# Side-chain replacements in a minibinder against a Halorubrum amino acid-binding protein

Target sequence: MKDDENTVNAYMIRLELVDEPGELLRSLRPISENGANLLSIFHERGSVTPRGHIPVEVDLEATESQYEAIVADLQNGGINVIQAGEERYSESLVCVLSGHIVDTDLSDTLSQIQDGSNATVTDLSLSAPQGTRNTSSARLRLAVEEGGVSETLETIRGIADAKDLHLIEPLTRGEL

Starting binder sequence: DERELIVHIFLPLPISRRRAVREFREYEADLGELFAEMNPGWDVASELVVRKVPGGFRARIRFRTVPPQ

Here is the predicted structure of the unmutated complex.
């Protein structure tokens, strides 16, 4: 596309941060300095990466050139970028998973959803009423390509069945 | 144009509610300053909601641009 370098797109970046004061803000500076618009941040201090770092997920709006500069600046600044993806989205989907979500590897579940569909998880709310080793629920908000909601739901159903999780689907389009 | 940022944070036990709220307020302050820098010419309003959940505490912080006085 001849004009796609000036198009603003939604992107998701997964980082791992050293567990020190100010590291979240330091990781967001490349995003702000390159002119992107921050949409959401997920900062879960209860999870650690194999390196003992804290995973963070950031959703942003940027042009492709801004996004590439952001990823480069993060890497040059010594911030580990676990995953970065360029996505085009036109629909939103909300659903709830219930069951042994943490015991069946929540990170793997989210990765399978995103790998098996053209969707990105943009909001995750986890409720573990009796601890993470027992039944819990996760409310997911996903950004989905136009016309891809049915396929995305089919993917989530398959993953839920494989992990013995219960999926609660929306009865109407993405209303909160 | 008005803008919005939604931040979700989970802090695991054994942290107390009082300490968790203090840490959430620190995130709110720091991220509010950053959001204001990213939106010059606007004031920033924020709302912090804290919930006790199994295993810890969860916060949702909503930042919005508002017209300056």
């Amino acid at each position: 596309m001849k004009d796609d370098e000036n198009t603003v797109n939604a992107y998701m970046i997964r980082l791992e941060l050293v567990d020190e004061p100010g590291e979240l803000l330091r990781s967001l500076r490349p995003i702000s300095e390159n002119g992107a618009n921050l949409l959401s941040i997920f900062h879960e201090r209860g999870s650690v990466t194999p390196r003992g770092h804290i995973p963070v997920e950031v959703d942003l709006e940027a042009t492709e050139s801004q996004y590439e500069a952001i990823v480069a600046d993060l890497q040059n600044g010594g911030i580990n970028v676990i995953q970065a993806g360029e996505e085009r989205y036109s629909e939103s989907l909300v659903c709830v998973l219930s069951g042994h979500i943490v015991d069946t590897d929540l990170s793997d579940t989210l990765s399978q959803i995103q790998d098996g569909s053209n969707a990105t998880v943009t909001d995750l709310s986890l409720s573990a009423p009796q601890g993470t080793r027992n039944t819990s629920s996760a409310r997911l908000r996903l950004a989905v390509e136009e016309g891809g909601v049915s396929e995305t739901l089919e993917t989530i159903r398959g993953i839920a069945d494989a992990k013995d999780l219960h999926l609660i689907e929306p009865l109407t389009r993405g209303e909160l | 144009d008005e803008r919005e940022l939604i931040v979700h944070i989970f802090l695991p036990l054994p942290i107390s509610r009082r300490r968790a709220v203090r840490e959430f307020r620190e995130y709110e302050a720091d991220l509010g300053e950053l959001f204001a820098e990213m939106n010059p010419g606007w004031d920033v309003a924020s709302e912090l909601v804290v919930r006790k959940v199994p295993g810890g505490f969860r916060a949702r912080i909503r930042f919005r641009t508002v017209p300056p006085q």

## The site

The target was an amino acid-binding protein from Halorubrum, possibly a single domain of it, and the binder was a miniprotein of 69 residues. The site comprised a target strand running from Asn37 to Glu44, the loop residues Arg45 and Gly46 beyond it, and a neighbouring helix bearing Leu24, Leu25, Leu28, Arg29 and Ser32. In the starting model, the binder's first strand paired with the target strand through backbone hydrogen bonds from binder Ile6, His8 and Phe10. The binder's first helix lay against the target helix and also reached the target strand and loop.

Nothing was measured in the laboratory: all structures were computed, and each effect was judged from a prediction of the interface. Every trial was built on, and compared with, the best design up to that point, here called the incumbent. All replacements were in the binder.

## The flanks of the paired strands

In trial 1, Glu23Ala was predicted to be damaging. Glu23, on the binder's first helix, had formed a salt bridge with target Arg45, whereas alanine kept no steady contact with the target. A methyl group has neither the reach nor the negative charge to engage an arginine, so the missing ion pair was the likely cause. The starting design remained the incumbent.

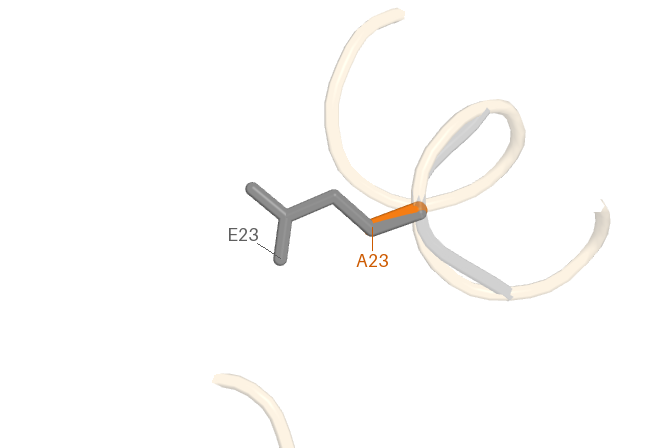
Glu23Ala, with the old binder laid onto the new pose and no target residue near enough to draw; in the close-ups, the old side chain is gray, the new one orange and target residues blue. The close-ups each come from a single predicted structure, whose polar contacts are dashed; the discussion ignores those that don't recur across predictions.

Trial 2 introduced Leu5Ile, which was predicted to be severely damaging and was not kept. Leu5, early in the binder's first strand, had rested against target Leu38, Leu39, Ser40 and Ile41. With isoleucine, the complex could not be modelled confidently, so the new contacts were unknown. The two residues are equally large and similarly hydrophobic, but isoleucine branches closer to the backbone. This part of the target may therefore have required the particular shape of leucine.

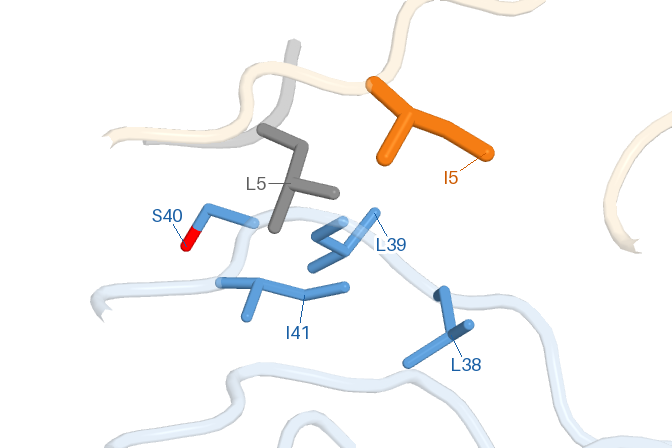
Leu5Ile, shown with target Leu38, Leu39, Ser40 and Ile41.

The prediction for Met38Phe, in trial 3, was damaging. Met38, toward the end of the binder's first helix, had lain against Ser32 on the target helix and Leu38 on the target strand. The phenylalanine variant gave no reliable binding arrangement and was dropped. Methionine is slender and flexible, and a rigid ring may have been unable to settle between these two parts of the target.

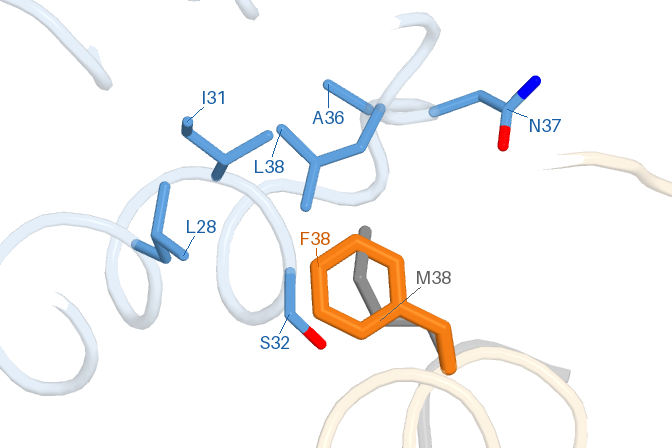
Met38Phe, shown with target Leu28, Ile31, Ser32, Ala36, Asn37 and Leu38.

Tyr27Phe, tested in trial 4, was also predicted to be damaging. On the binder's first helix, Tyr27 had contacted target Leu24 and His43 and had hydrogen-bonded to target His43 and Arg45. Phenylalanine retained only the contact with Leu24. Because the replacement removed nothing but the hydroxyl, the result suggested that this group helped tie the binder helix to the polar end of the target strand. Tyrosine was retained.

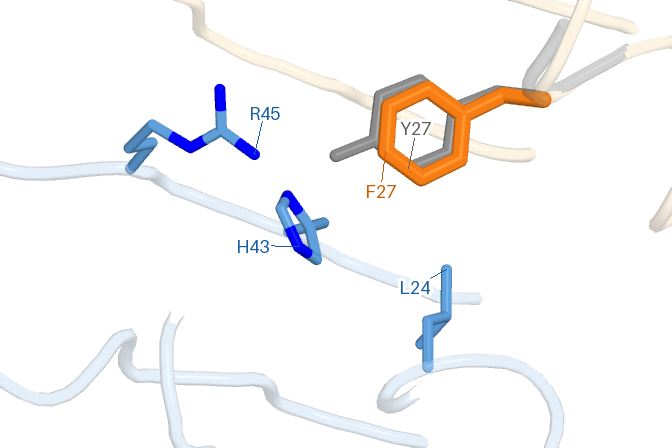
Tyr27Phe, shown with target Leu24, His43 and Arg45.

Trial 5 made the replacement Met38Asn, and the predicted effect was damaging. The methionine's contacts with target Ser32 and Leu38 again gave way to a complex too uncertain to interpret. Asparagine is shorter and polar, and would be a poor partner for a leucine side chain. Together with the phenylalanine result, this suggested that the position called for both nonpolar character and a long, adaptable shape. The starting design was still the incumbent.

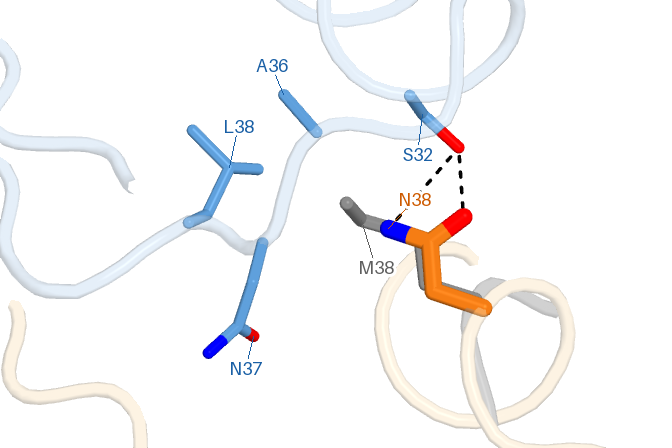
Met38Asn, shown with target Ser32, Ala36, Asn37 and Leu38.

## The target loop and the ends of the target strand

In trial 6, Pro12Thr was predicted to be damaging. Pro12, at the end of the binder's first strand, had sat against target Arg45 and Gly46. Threonine still met Gly46 and made a hydrogen bond to the Arg45 backbone. However, binder Phe10 lost its contact with Gly46, and binder Tyr27 lost its hydrogen bond to Arg45. Proline restricts the backbone and may have held the surrounding residues in position, a role for which a new hydrogen bond apparently did not compensate. The replacement was discarded.

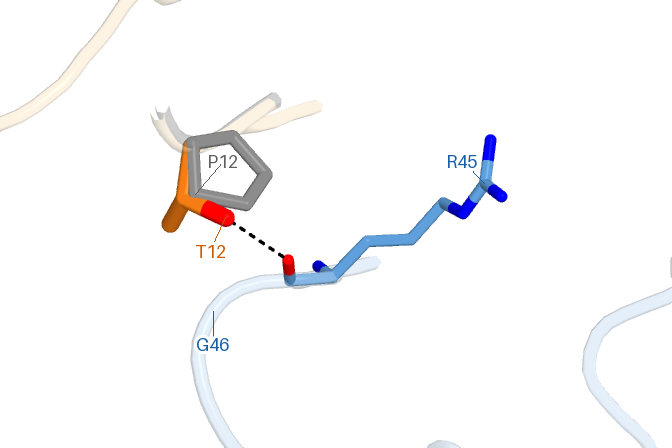
Pro12Thr, with the old binder laid onto the new pose, shown with target Arg45 and Gly46.

Phe35Tyr, in trial 7, was predicted to be advantageous. Phe35, on the binder's first helix, had made no consistent contact with the target, while tyrosine just grazed target Asn37 and Leu38. The hydroxyl lengthens the side chain and gives it a polar tip, which may have suited the start of the target strand. Such light contact offered only a partial explanation. This variant became the incumbent.

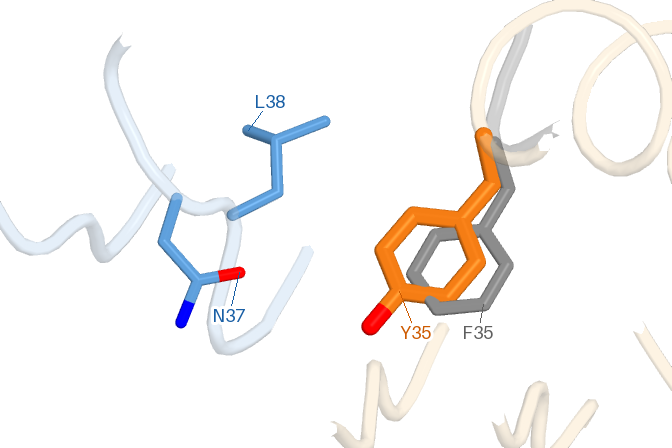
Phe35Tyr, shown with target Asn37 and Leu38.

For Leu11Ile, in trial 8, the prediction was advantageous as well. Both side chains, on the binder's first strand, lay against target Arg45, and elsewhere binder Asp30 lost its close contact with target Leu25. The contacts did not explain the gain. Residues branched at the beta carbon generally favor strands, so isoleucine may have steadied the local backbone, although the same exchange had fared very differently at binder position 5. Ile11 was carried forward with Tyr35.

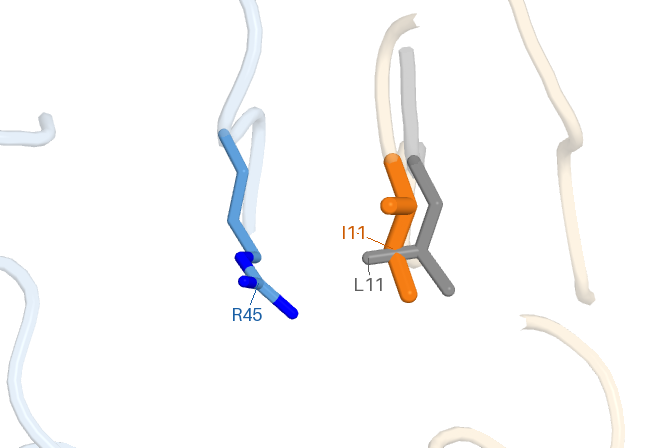
Leu11Ile, shown with target Arg45.

Trial 9 tested Glu23Ile, which was predicted to be damaging and was not adopted. The salt bridge to target Arg45 was reduced to a glancing contact, and binder Leu34 no longer rested on target Ser32. Isoleucine offers more nonpolar surface than alanine but likewise carries no charge. That both fell short of glutamate supported the inference that the ion pair was what this position contributed.

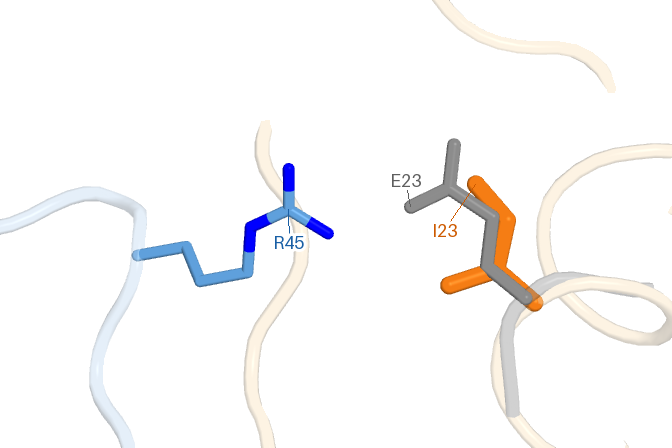
Glu23Ile, shown with target Arg45.

The combination Phe10Leu + Pro12Gln was predicted to be damaging in trial 10. On the binder's first strand, Leu10 preserved the backbone hydrogen bonds to target His43 and Arg45 and the contact with target Glu44, but did not reach Gly46 as phenylalanine had. Gln12 exchanged proline's contacts with target Arg45 and Gly46 for a backbone hydrogen bond to Arg45, and binder Leu13 came to lie against Gly46.

Losses extended beyond the replaced residues. Binder Ile11 left target Arg45, binder Tyr27 lost its hydrogen bond to that arginine, and a salt bridge between binder Arg58 and target Glu44 disappeared. The pattern resembled that of Pro12Thr and was consistent with an organizing role for proline, but the effects of the two replacements could not be separated. Neither was kept.

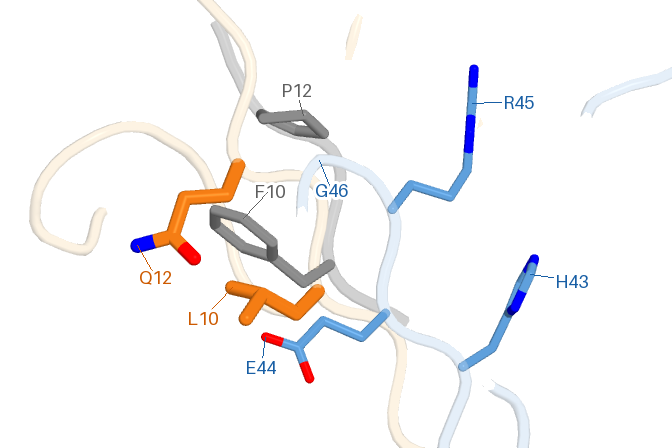
Phe10Leu + Pro12Gln, shown with target His43, Glu44, Arg45 and Gly46.

## Along the paired strands

In trial 11, Ile9Leu was predicted to be tolerated, with essentially no net change. Leucine, in the middle of the binder's first strand, lay against target His43 just as isoleucine had. Binder Ile11 lost its contact with target Arg45, and binder Tyr27 lost its hydrogen bonds to target His43 and Arg45. The contacts did not explain why these losses carried no evident cost, which argued for caution in attributing the Tyr27Phe result to hydrogen bonds alone. The incumbent kept Ile9.

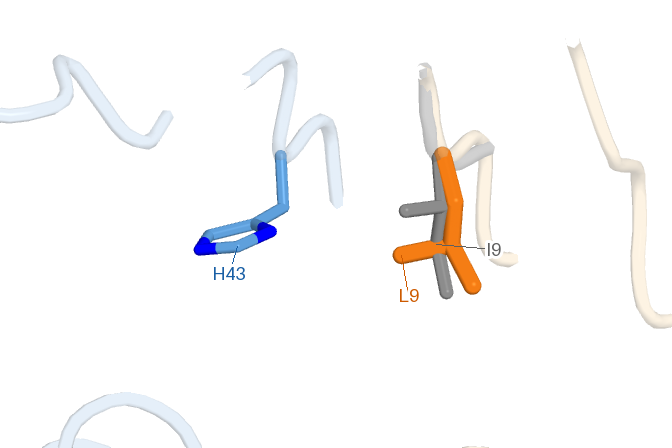
Ile9Leu, shown with target His43.

Trial 12 brought in Ile6Phe, predicted to be advantageous. Before and after, this residue of the binder's first strand made backbone hydrogen bonds with target Leu39 and Ile41. No new side-chain contact appeared to account for the improvement. An aromatic ring may have supported the paired strands better, but that remained conjecture. Phe6 joined Ile11 and Tyr35 in the incumbent.

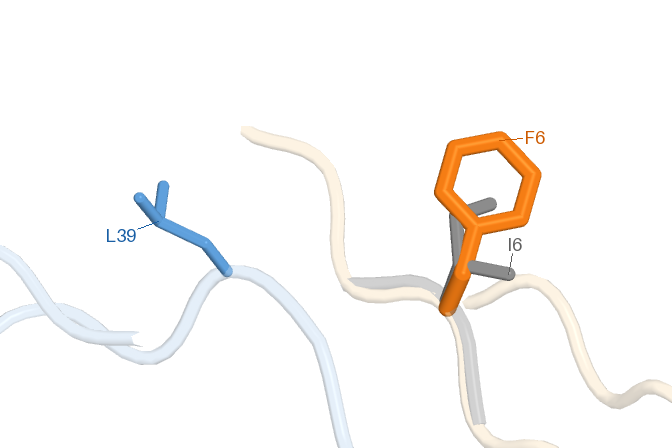
Ile6Phe, shown with target Leu39.

Arg3Lys was predicted to be damaging in trial 13. Arg3, near the start of the binder's first strand, had lain against target Asn37, which lysine only brushed. Since the positive charge was conserved, the loss more plausibly reflected the greater reach of arginine or the broad, flat surface of its guanidinium group. Arginine stayed in place.

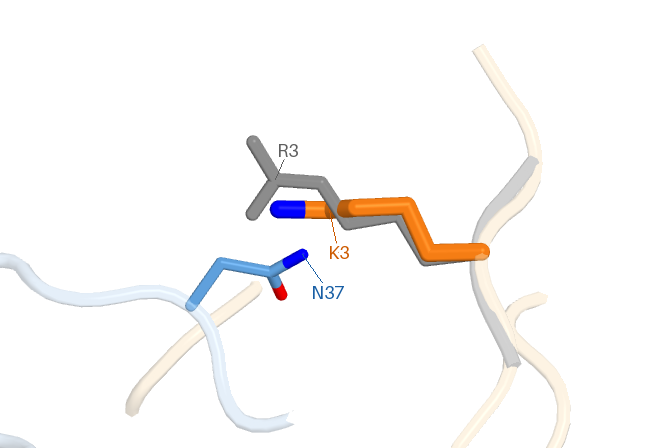
Arg3Lys, with the old binder laid onto the new pose, shown with target Asn37.

## The helix contact and the binder's third strand

Leu31Ile, in trial 14, was predicted to be tolerated, leaving the design about level with the incumbent. Leu31, on the binder's first helix, had rested on target Leu24, whereas isoleucine made faint contact with both Leu24 and Leu28. Either aliphatic side chain seemed adequate beside this nonpolar face of the target helix. The incumbent was unchanged.

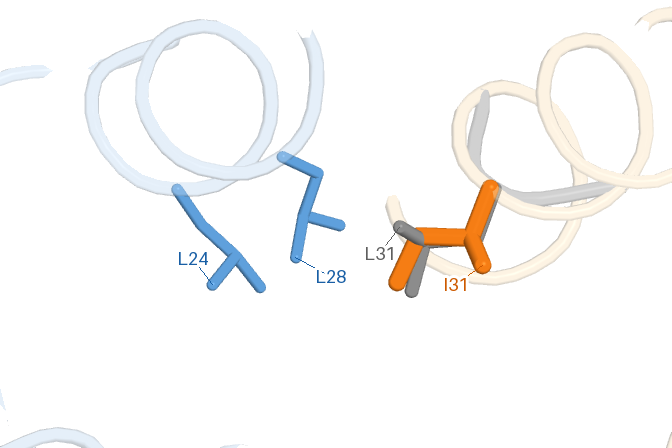
Leu31Ile, with the old binder laid onto the new pose, shown with target Leu24 and Leu28.

In trial 15, Leu31Ile + Arg60Val was predicted to be advantageous. Ile31 again traded leucine's firmer contact with target Leu24 for light contact with Leu24 and Leu28. Position 60, on the binder's third strand, had no steady contact with the target as either arginine or valine, yet the binder shifted on the target.

Leu31Ile alone had been neutral on the same incumbent, so the gain pointed to Arg60Val, either by itself or in concert with Ile31. Valine is well suited to strands and may have acted indirectly through the binder's fold. Both replacements were carried forward.

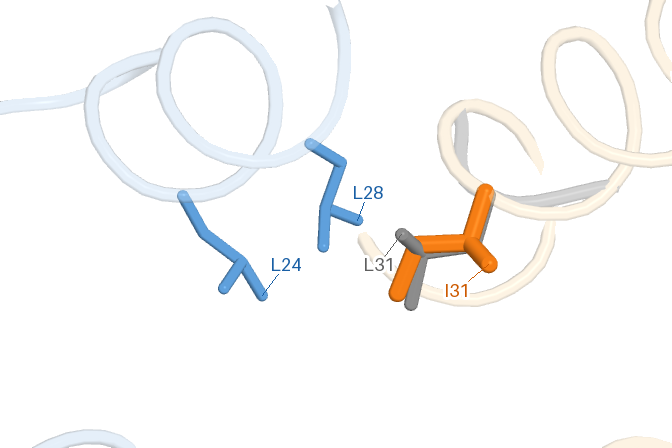
Leu31Ile in trial 15, with the old binder laid onto the new pose, shown with target Leu24 and Leu28.

Trial 16 combined Ile9Leu + Arg62His, and the pair was predicted to be tolerated without a clear gain or loss. Leu9 maintained the contact with target His43, and position 62, on the binder's third strand, did not consistently engage the target before or after. Binder Ile11 lost contact with target Arg45, and binder Tyr27 lost both its packing and its hydrogen bond with target His43. As in trial 11, Leu9 came with a looser local network at no apparent cost. Neither replacement entered the incumbent.

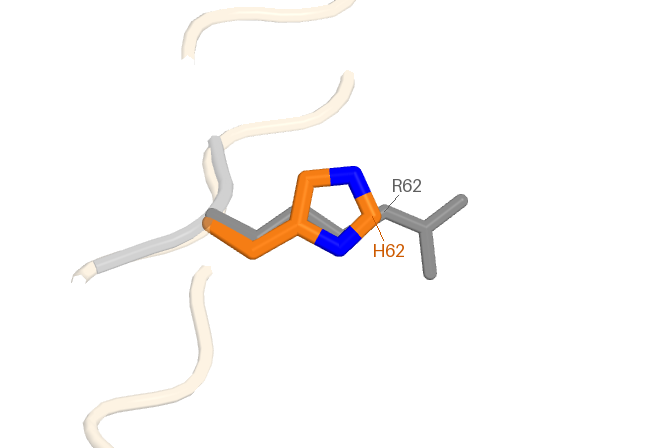
Arg62His, with the old binder laid onto the new pose and no target residue near enough to draw.

## The edges of the interface

Asp30Tyr, in trial 17, was predicted to be severely damaging and was rejected. Asp30, on the binder's first helix, had only skimmed target Leu25. Tyrosine made fuller contact with that leucine, but the binder's placement changed. A ring beside a leucine is ordinarily a reasonable match, so the added bulk may have displaced the helix, or the lost charge may have mattered within the binder. More contact at one residue did not mean a better predicted interface.

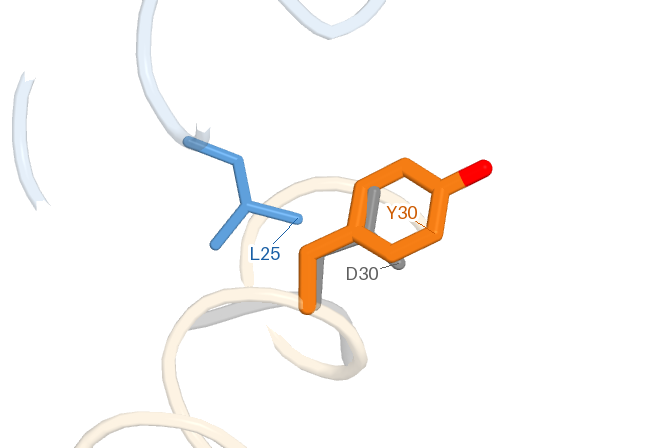
Asp30Tyr, shown with target Leu25.

In trial 18, Phe6Tyr was predicted to be tolerated, with little difference from the incumbent. Tyrosine kept the backbone hydrogen bonds to target Leu39 and Ile41 and added contacts with Leu171 and Thr172, near the target's C terminus. These brought no evident benefit, suggesting that either aromatic residue served at this position. Phe6 was retained.

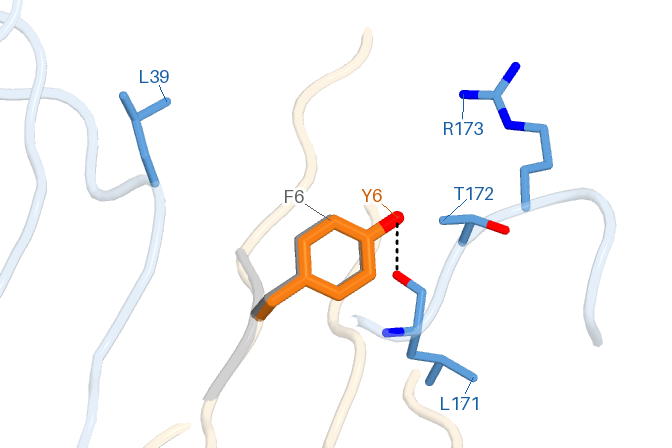
Phe6Tyr, with the old binder laid onto the new pose, shown with target Leu39, Leu171, Thr172 and Arg173.

## The resulting design

The best design overall was that of trial 15, carrying Ile6Phe + Leu11Ile + Leu31Ile + Phe35Tyr + Arg60Val. It was predicted to be far better than the starting design, and its interface was modelled with confidence.

Final binder sequence: DERELFVHIFIPLPISRRRAVREFREYEADIGELYAEMNPGWDVASELVVRKVPGGFRAVIRFRTVPPQ

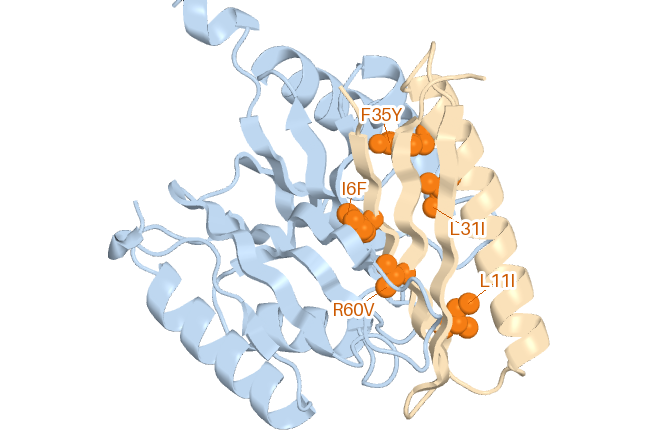
The whole final complex, with the target in pale blue, the binder in pale orange and the side chains that differ from the start as orange spheres.

## What the target favored

The predictions favored a binder strand paired with target Leu39 to Arg45 through the backbone of binder positions 6, 8 and 10. Near the start of that strand, they favored arginine at position 3 against target Asn37, leucine at 5 against target Leu38 to Ile41, and an aromatic residue at 6. Position 9 accepted isoleucine or leucine. At the target's Arg45 and Gly46 loop, the preferred binder residues were isoleucine at 11 and proline at 12, alongside the original Phe10. Binder Arg58 paired with target Glu44 in the final model.

On the binder helix, the predictions favored glutamate at 23 opposite target Arg45, tyrosine at 27 beside target His43 and Arg45, and tyrosine at 35. The target helix was met by binder Leu34, a flexible methionine at 38 and, more lightly, isoleucine at 31. Valine at binder position 60 was favored in the company of Ile31, despite making no steady target contact.

The changes to avoid, according to the predictions, were above all isoleucine at binder position 5 and tyrosine at 30. Also disfavored were removing the charge at 23, the hydroxyl at 27 or the proline at 12, placing lysine at 3, and putting a rigid ring or a short polar side chain at 38.